Scientist: What is the target, and where does our nanobody sit?

Colleague: It is a nuclear transport factor 2 family protein from Gammaproteobacteria. The site spans a helix, nearby strands and loops, mixing hydrophobic and polar side chains. All structures and outcomes here are computed, not measured.

Scientist: The target sequence is: MSTEASCKLDIMEVMSRYALASDNKNYDLLRSLFSDDATISMQFDSDFLGGQGVHFDDPASFIAFVKETATVYRASQHLLGNPLIDVDGEVASIRVNLIGTAFYQDTSTPDTTLYGFYEVALAKMPGSWKIQKLTFTSIGSK

The starting nanobody, numbered sequentially rather than by an antibody scheme, is: QVQLVESGGGLVQPGRSLRLSCAASGYTGPIPMAAWYRQAPGKQRELVASIIGSDYINYADSVKGRFTISRDNGKNTVYLQMNSLKPEDTAVYYCNVVFPNYWGQGTQVTVSS

Predicted complex (target, then binder):
């Protein structure tokens, strides 16, 4: 039996593992956080590729894209903050801010910091909460 | 360090075609996110086309149906095929990649009788 507070801590842990998996390029861990039918979207601000968004119908295609883009980084850091979590039985949602920094393989290239937020729908499954829908919305970068 | 070099610009008559290329020297992997911008004299730089991966493509309304953006991951090259060129397409065309953010020096396209 889980309390609402315990569920919120577990959900924040899922998002913390998302950040850790992304930064460590641990794609098995990253995949394990998503349900099989999960979808992922990215919505960019107008200063970033003219505001073009992307949508992935499954976790495998999302992870393939993340893998490809990560080849230019020597390191990254996803810093999450200001979570707002709603739990309703076996479903939940979280909105959480991101400050994400990319450190490039070419050390003469300045770091990029991306600002935005995640909106995530989760479902309770045996043993853990799983991501069913994840949307990232960028605010800007520098 | 990545350097972007545009080529394929020139002077053409209205209704003709040009193909712009953007070669990313020093880039050893696929180019996952790229765009073409243009700037006419006295005007602000505007997005022409963008591509994320192979499937996520966007065009400015003024070029939709006439221009096609593509990439060749094996050659680290981004292309802009420009068909049915009009005098209002006259501009310097710039290639941009993001993460990291690099810009080319530009290539002049002039559409004139």
């Amino acid at each position: 039996m889980s309390t609402e507070a315990s569920c919120k801590l577990d959900i924040m842990e899922v998002m913390s593992r998302y950040a850790l998996a992304s930064d460590n390029k641990n794609y098995d861990l990253l995949r394990s956080l998503f349900s099989d039918d999960a979808t992922i979207s990215m919505q960019f601000d107008s200063d970033f590729l003219g505001g073009q968004g992307v949508h992935f119908d499954d976790p495998a295609s999302f992870i393939a894209f993340v893998k490809e883009t990560a080849t230019v980084y020597r390191a990254s850091q996803h810093l999450l903050g200001n979570p707002l979590i709603d739990v309703d039985g076996e479903v939940a949602s979280i909105r959480v801010n991101l400050i994400g920094t990319a450190f490039y393989q070419d050390t003469s290239t300045p770091d990029t910091t991306l600002y935005g937020f995640y909106e995530v729908a989760l479902a309770k499954m045996p043993g853990s909460w799983k991501i069913q829908k994840l949307t990232f919305t960028s605010i800007g970068s520098k | 360090q990545v350097q972007l070099v545009e080529s394929g610009g020139g002077l053409v008559q209205p209704g003709r075609s040009l193909r712009l290329s953007c070669a990313a020297s020093g880039y050893t992997g696929p180019i996952p996110m790229a765009a073409w911008y243009r700037q006419a004299p006295g005007k602000q730089r505007e997005l022409v086309a963008s591509i994320i991966g192979s499937d996520y493509i966007n065009y400015a309304d003024s070029v939709k149906g006439r221009f096609t953006i593509s990439r060749d991951n094996g050659k680290n090259t981004v292309y802009l095929q420009m068909n049915s060129l009009k005098p209002e397409d006259t501009a310097v065309y710039y290639c941009n990649v993001v993460f990291p953010n690099y810009w080319g020096q530009g290539t002049q396209v002039t559409v004139s009788s």

This is our first template, the design each mutant is compared with. In CDR3, Val98 rests against target Phe48 and Leu49. What does p.Val98Met do?

Colleague: Predicted affinity falls. Methionine keeps Phe48 but loses Leu49, and hydrogen bonds to target Gln52 and Asp106 disappear elsewhere. The longer chain probably fits this hydrophobic loop less well.

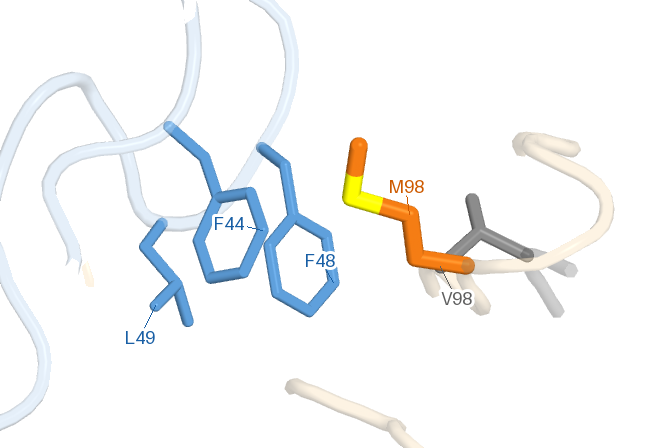
The p.Val98Met mutation beside target Phe44, Phe48 and Leu49, with the old side chain gray, the new orange and target residues blue. Throughout, dashed lines are the polar contacts of just the one model drawn; the text goes by what most predictions agree on, which may be fewer bonds.

Scientist: Tyr56 in CDR2 touches target Val54 and hydrogen-bonds to Gln52 and His55, while Tyr102 in CDR3 meets target Thr109. What about p.Tyr56Trp/p.Tyr102Pro?

Colleague: It is strongly disfavored by the calculation, and no reliable complex emerges. Tryptophan's bulk or proline's backbone constraint could be responsible.

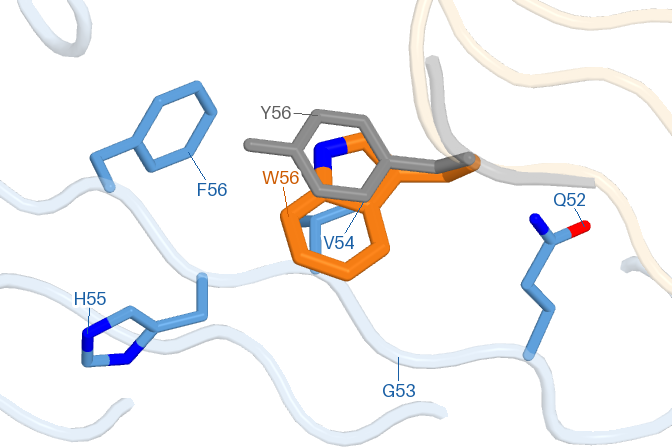
The p.Tyr56Trp mutation, overlaid on the template's pose, near target Gln52, Val54 and His55.

Scientist: In CDR3, Phe99 contacts target Phe48, Thr112 and Leu114, and Pro100 contacts Tyr104 and Thr109. And p.Phe99Leu/p.Pro100Leu?

Colleague: That is predicted to be very damaging, leaving the binder's placement uncertain. Leucines are hydrophobic, but may not replace an aromatic face and a rigid turn.

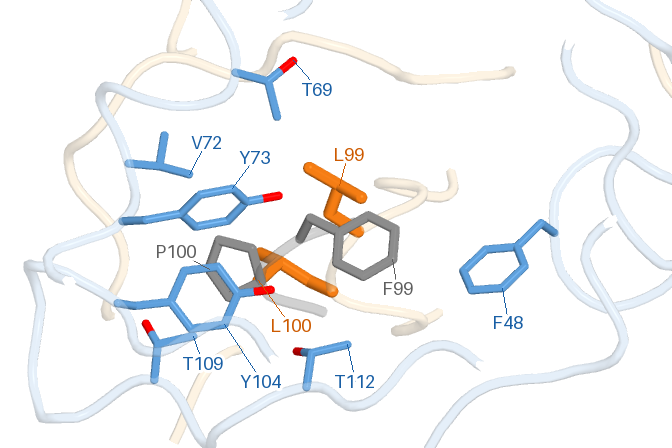
The p.Phe99Leu/p.Pro100Leu mutations with target Phe48, Tyr104, Thr109 and Thr112.

Scientist: Next is p.Pro30Ala/p.Tyr56Val. Pro30 in CDR1 leans on target Glu68, and Tyr56 lies along the Val54 strand.

Colleague: It is predicted to be tolerated, and the template stays. Alanine keeps Glu68 and adds a backbone hydrogen bond to target Thr71. Valine retains only Val54, while binder Asn58 bonds to target Gln52. Gains and losses may cancel.

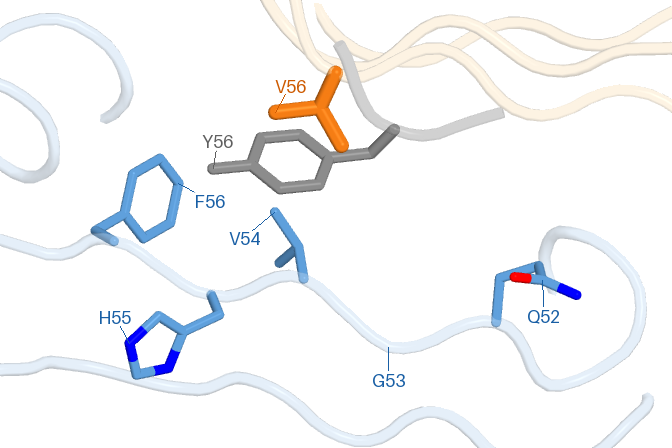
The p.Tyr56Val mutation beside target Gln52, Val54 and His55.

Scientist: Met33 in CDR1 reaches target Phe48, Leu49 and Phe65. How does p.Met33Ala/p.Pro100Gly fare, given Pro100's contacts with Tyr104 and Thr109?

Colleague: The predicted effect is strongly negative, with no dependable binding arrangement. This pair alone cannot tell us which mutation matters.

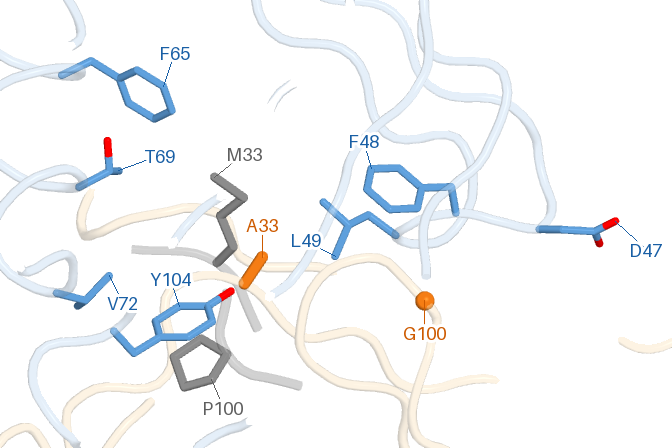
The p.Met33Ala/p.Pro100Gly mutations with target Phe48, Leu49, Phe65 and Tyr104.

Scientist: And p.Pro100Gly alone, at that same contact?

Colleague: It is predicted to weaken binding. Glycine makes no consistent contact, and neighboring Phe99 loses target Thr112. Proline likely both supplies a contact surface and stiffens CDR3.

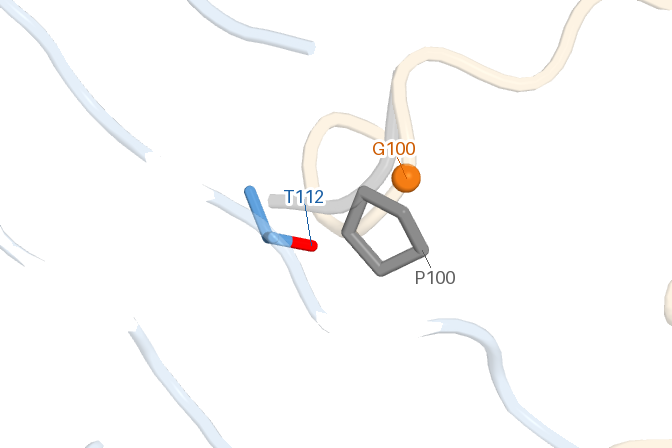
The p.Pro100Gly mutation near target Thr112, with the old binder overlaid on the new pose.

Scientist: Ala35 in CDR1 just grazes target Leu49, and Val98 meets Phe48 and Leu49. What of p.Ala35Leu/p.Val98Leu?

Colleague: Predicted affinity falls sharply, and the binder finds no convincing position. Two enlarged side chains may crowd the same target loop.

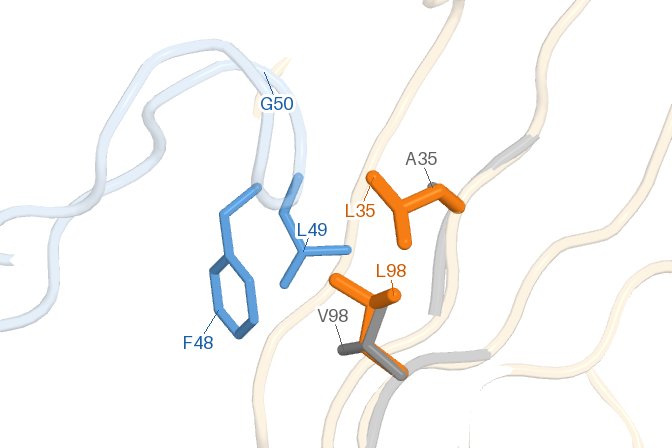
The p.Ala35Leu/p.Val98Leu mutations, overlaid on the template's pose, beside target Phe48, Leu49 and Gly50.

Scientist: Then p.Phe99Tyr/p.Pro100Thr, where the old residues touch target Phe48, Thr112, Leu114, Tyr104 and Thr109?

Colleague: The calculation strongly disfavors it and yields no trustworthy complex. Losing proline may contribute again, so tyrosine cannot be judged separately.

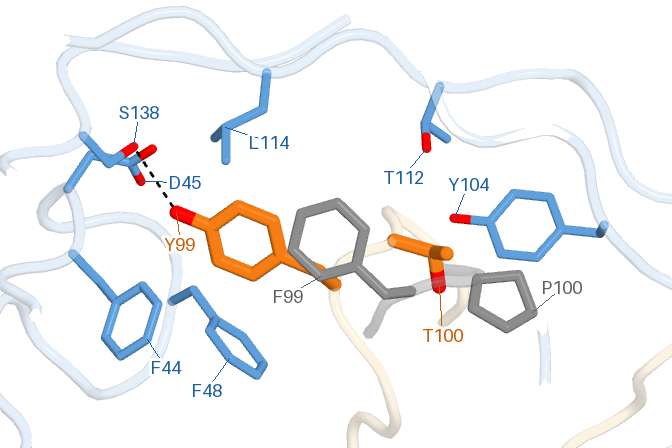
The p.Phe99Tyr/p.Pro100Thr mutations with target Phe48, Tyr104, Thr112 and Leu114.

Scientist: Asn58 in CDR2 only brushes target Gln52. What does p.Asn58His do?

Colleague: The predicted effect is neutral, so it is not kept. Histidine lies against Gln52, but binder Ser50 and Ile52 lose their contacts with it, apparently an even trade.

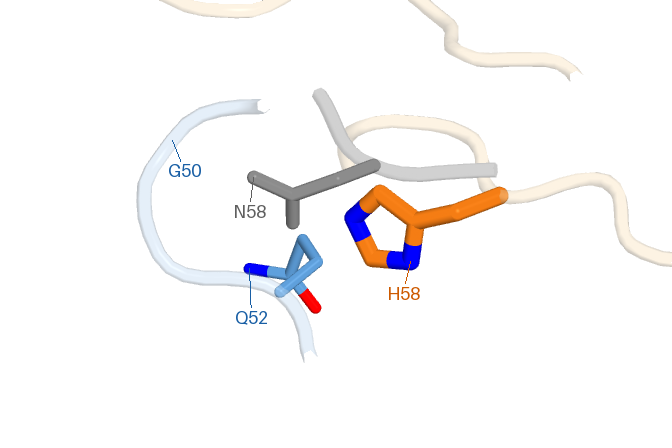
The p.Asn58His mutation beside target Gly50 and Gln52.

Scientist: Ile52 in CDR2 touches target Phe44, Leu49, Gln52, Val54 and Phe65. What about p.Ile52Leu/p.Asn58His, again changing the residue near Gln52?

Colleague: This is predicted to be advantageous and becomes the template. Leucine keeps Phe44, Leu49 and Phe65, histidine hydrogen-bonds to Gln52, and binder Ser54 bonds to target Glu68. Since histidine alone is neutral, leucine's different branching probably helps, by itself or in combination.

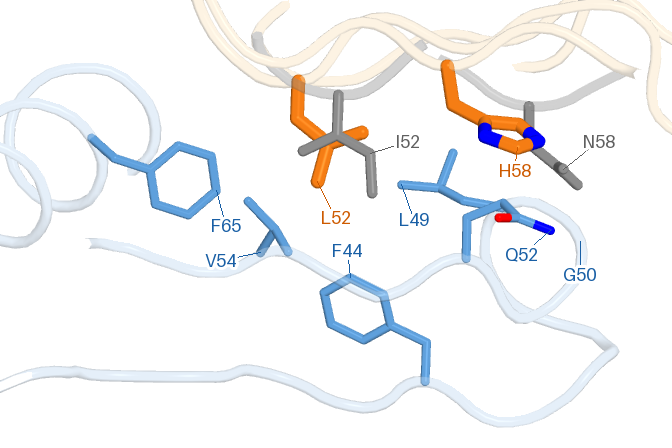
The p.Ile52Leu/p.Asn58His mutations with target Phe44, Leu49, Gln52 and Phe65.

Scientist: In this template, Met33 contacts target Phe48 and Thr69. And p.Met33Gly?

Colleague: Predicted affinity rises, and the mutation is carried forward. Glycine only skims target Leu49, while binder Leu52 gains target Val54. Removing bulk may let the surfaces settle together. The earlier alanine mutant also lacks Pro100 and uses another template, so it need not conflict.

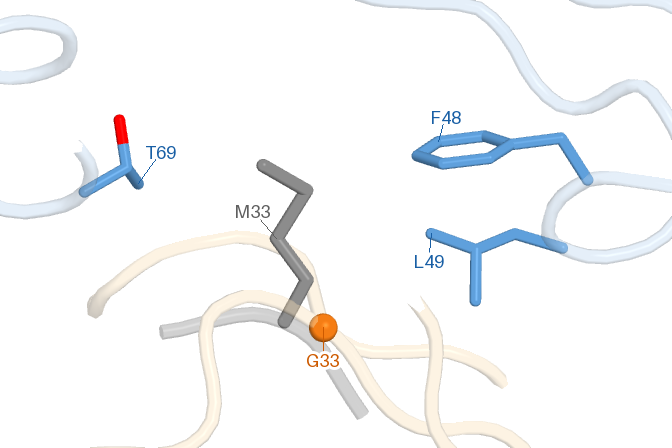
The p.Met33Gly mutation beside target Phe48, Leu49 and Thr69.

Scientist: Val98 still sits against target Phe48 and Leu49. What does p.Val98Leu do alone?

Colleague: It is predicted to weaken binding greatly. Leucine keeps both partners, and binder Phe99 loses target Thr112. Those contacts hardly explain so large a drop, though, as with methionine, the side chain may be too long.

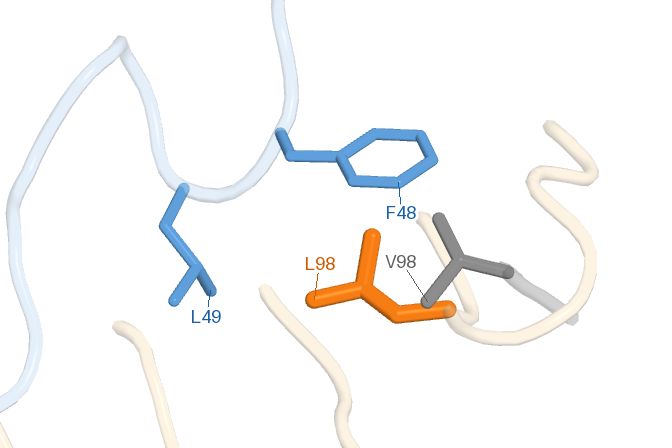
The p.Val98Leu mutation beside target Phe48 and Leu49.

Scientist: Tyr56 now contacts target Val54, Phe56 and Phe65, and Pro100 still meets Tyr104 and Thr109. What about p.Tyr56Ile/p.Pro100Gly?

Colleague: The predicted effect is heavily negative. Isoleucine keeps those partners, but glycine holds no stable contact, and binder Leu52 loses target Phe44. Proline's removal is a likely contributor, though isoleucine may add to the cost.

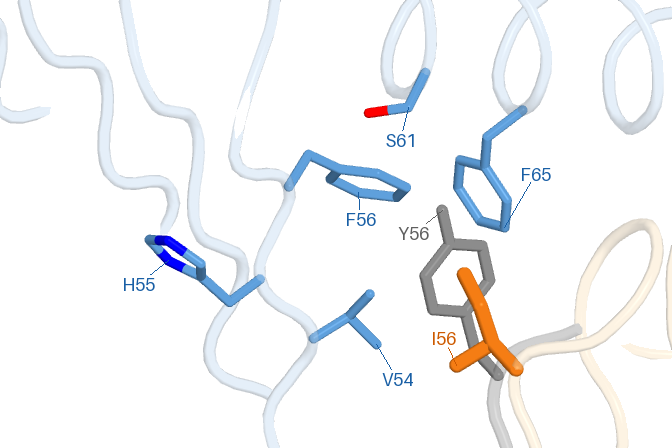
The p.Tyr56Ile mutation with target Val54, Phe56 and Phe65.

Scientist: Pro32 in CDR1 touches target Thr69 and Val72, and Tyr56 has the same hydrophobic partners. How does p.Pro32Val/p.Tyr56Phe fare?

Colleague: It is favored by the calculation and becomes the template. Both residues keep their partners, while binder Tyr27 and Thr28 gain target Asp106, the latter through hydrogen bonds. Valine may let CDR1 shift, and phenylalanine may suit its nonpolar surroundings, but neither is tested alone.

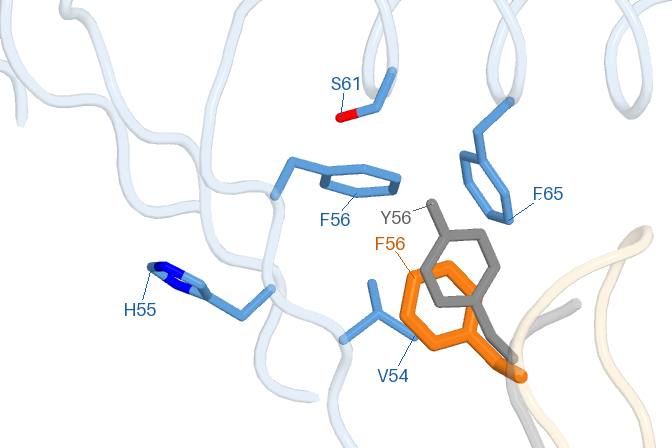
The p.Tyr56Phe mutation with target Val54, Phe56 and Phe65.

Scientist: Binder Phe56 faces target Val54, Phe56 and Phe65, and Val98 faces Phe48 and Leu49. And p.Phe56Tyr/p.Val98Thr?

Colleague: That is predicted to be damaging. Both keep their partners, and tyrosine bonds to the backbone of target His55, but binder Thr28 loses a hydrogen bond to target Asp106. Either added hydroxyl may be costly among hydrophobic neighbors.

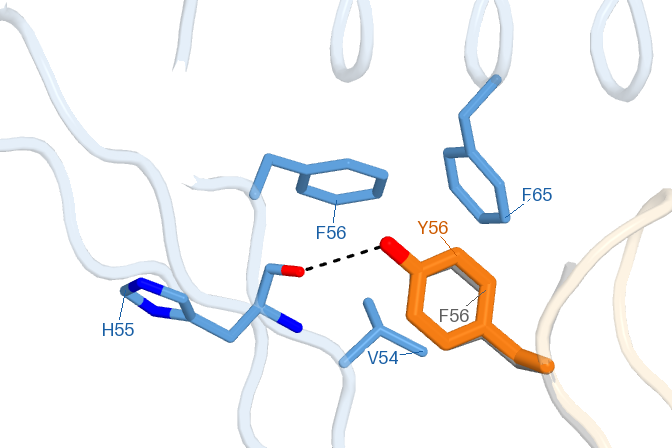
The p.Phe56Tyr mutation with target Val54, His55, Phe56 and Phe65.

Scientist: Which design is best overall?

Colleague: The one carrying p.Pro32Val/p.Met33Gly/p.Ile52Leu/p.Tyr56Phe/p.Asn58His, which is strongly favored over the start and has a confidently predicted interface.

Its sequence is: QVQLVESGGGLVQPGRSLRLSCAASGYTGPIVGAAWYRQAPGKQRELVASILGSDFIHYADSVKGRFTISRDNGKNTVYLQMNSLKPEDTAVYYCNVVFPNYWGQGTQVTVSS

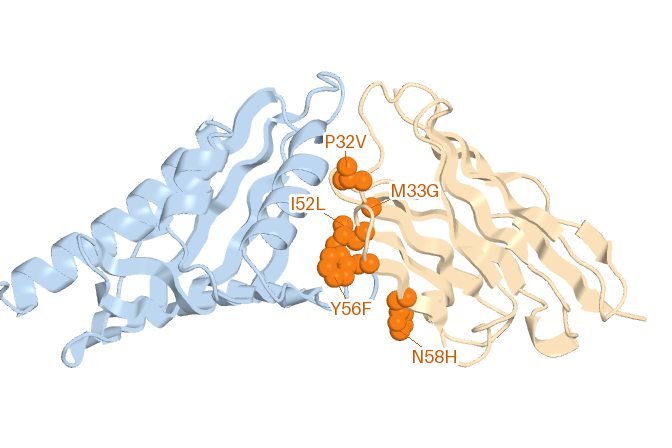
The final complex, with the target pale blue, the binder pale orange and side chains differing from the start as orange spheres.

Scientist: So what does this target want from a binder?

Colleague: The predictions favor closely fitted hydrophobic side chains: Leu52 against target Phe44, Leu49 and Phe65, compact Val98 against Phe48 and Leu49, and rigid Pro100 against Tyr104 and Thr109. They favor glycine over methionine at binder position 33, and Val32 with Phe56 as a pair. Polar contacts border this core, with binder Thr28 meeting target Asp106, His58 meeting Gln52, and Ser54 and Arg71 meeting Glu68. They argue against lengthening Val98, replacing Pro100, or adding hydroxyls at positions 56 and 98 together.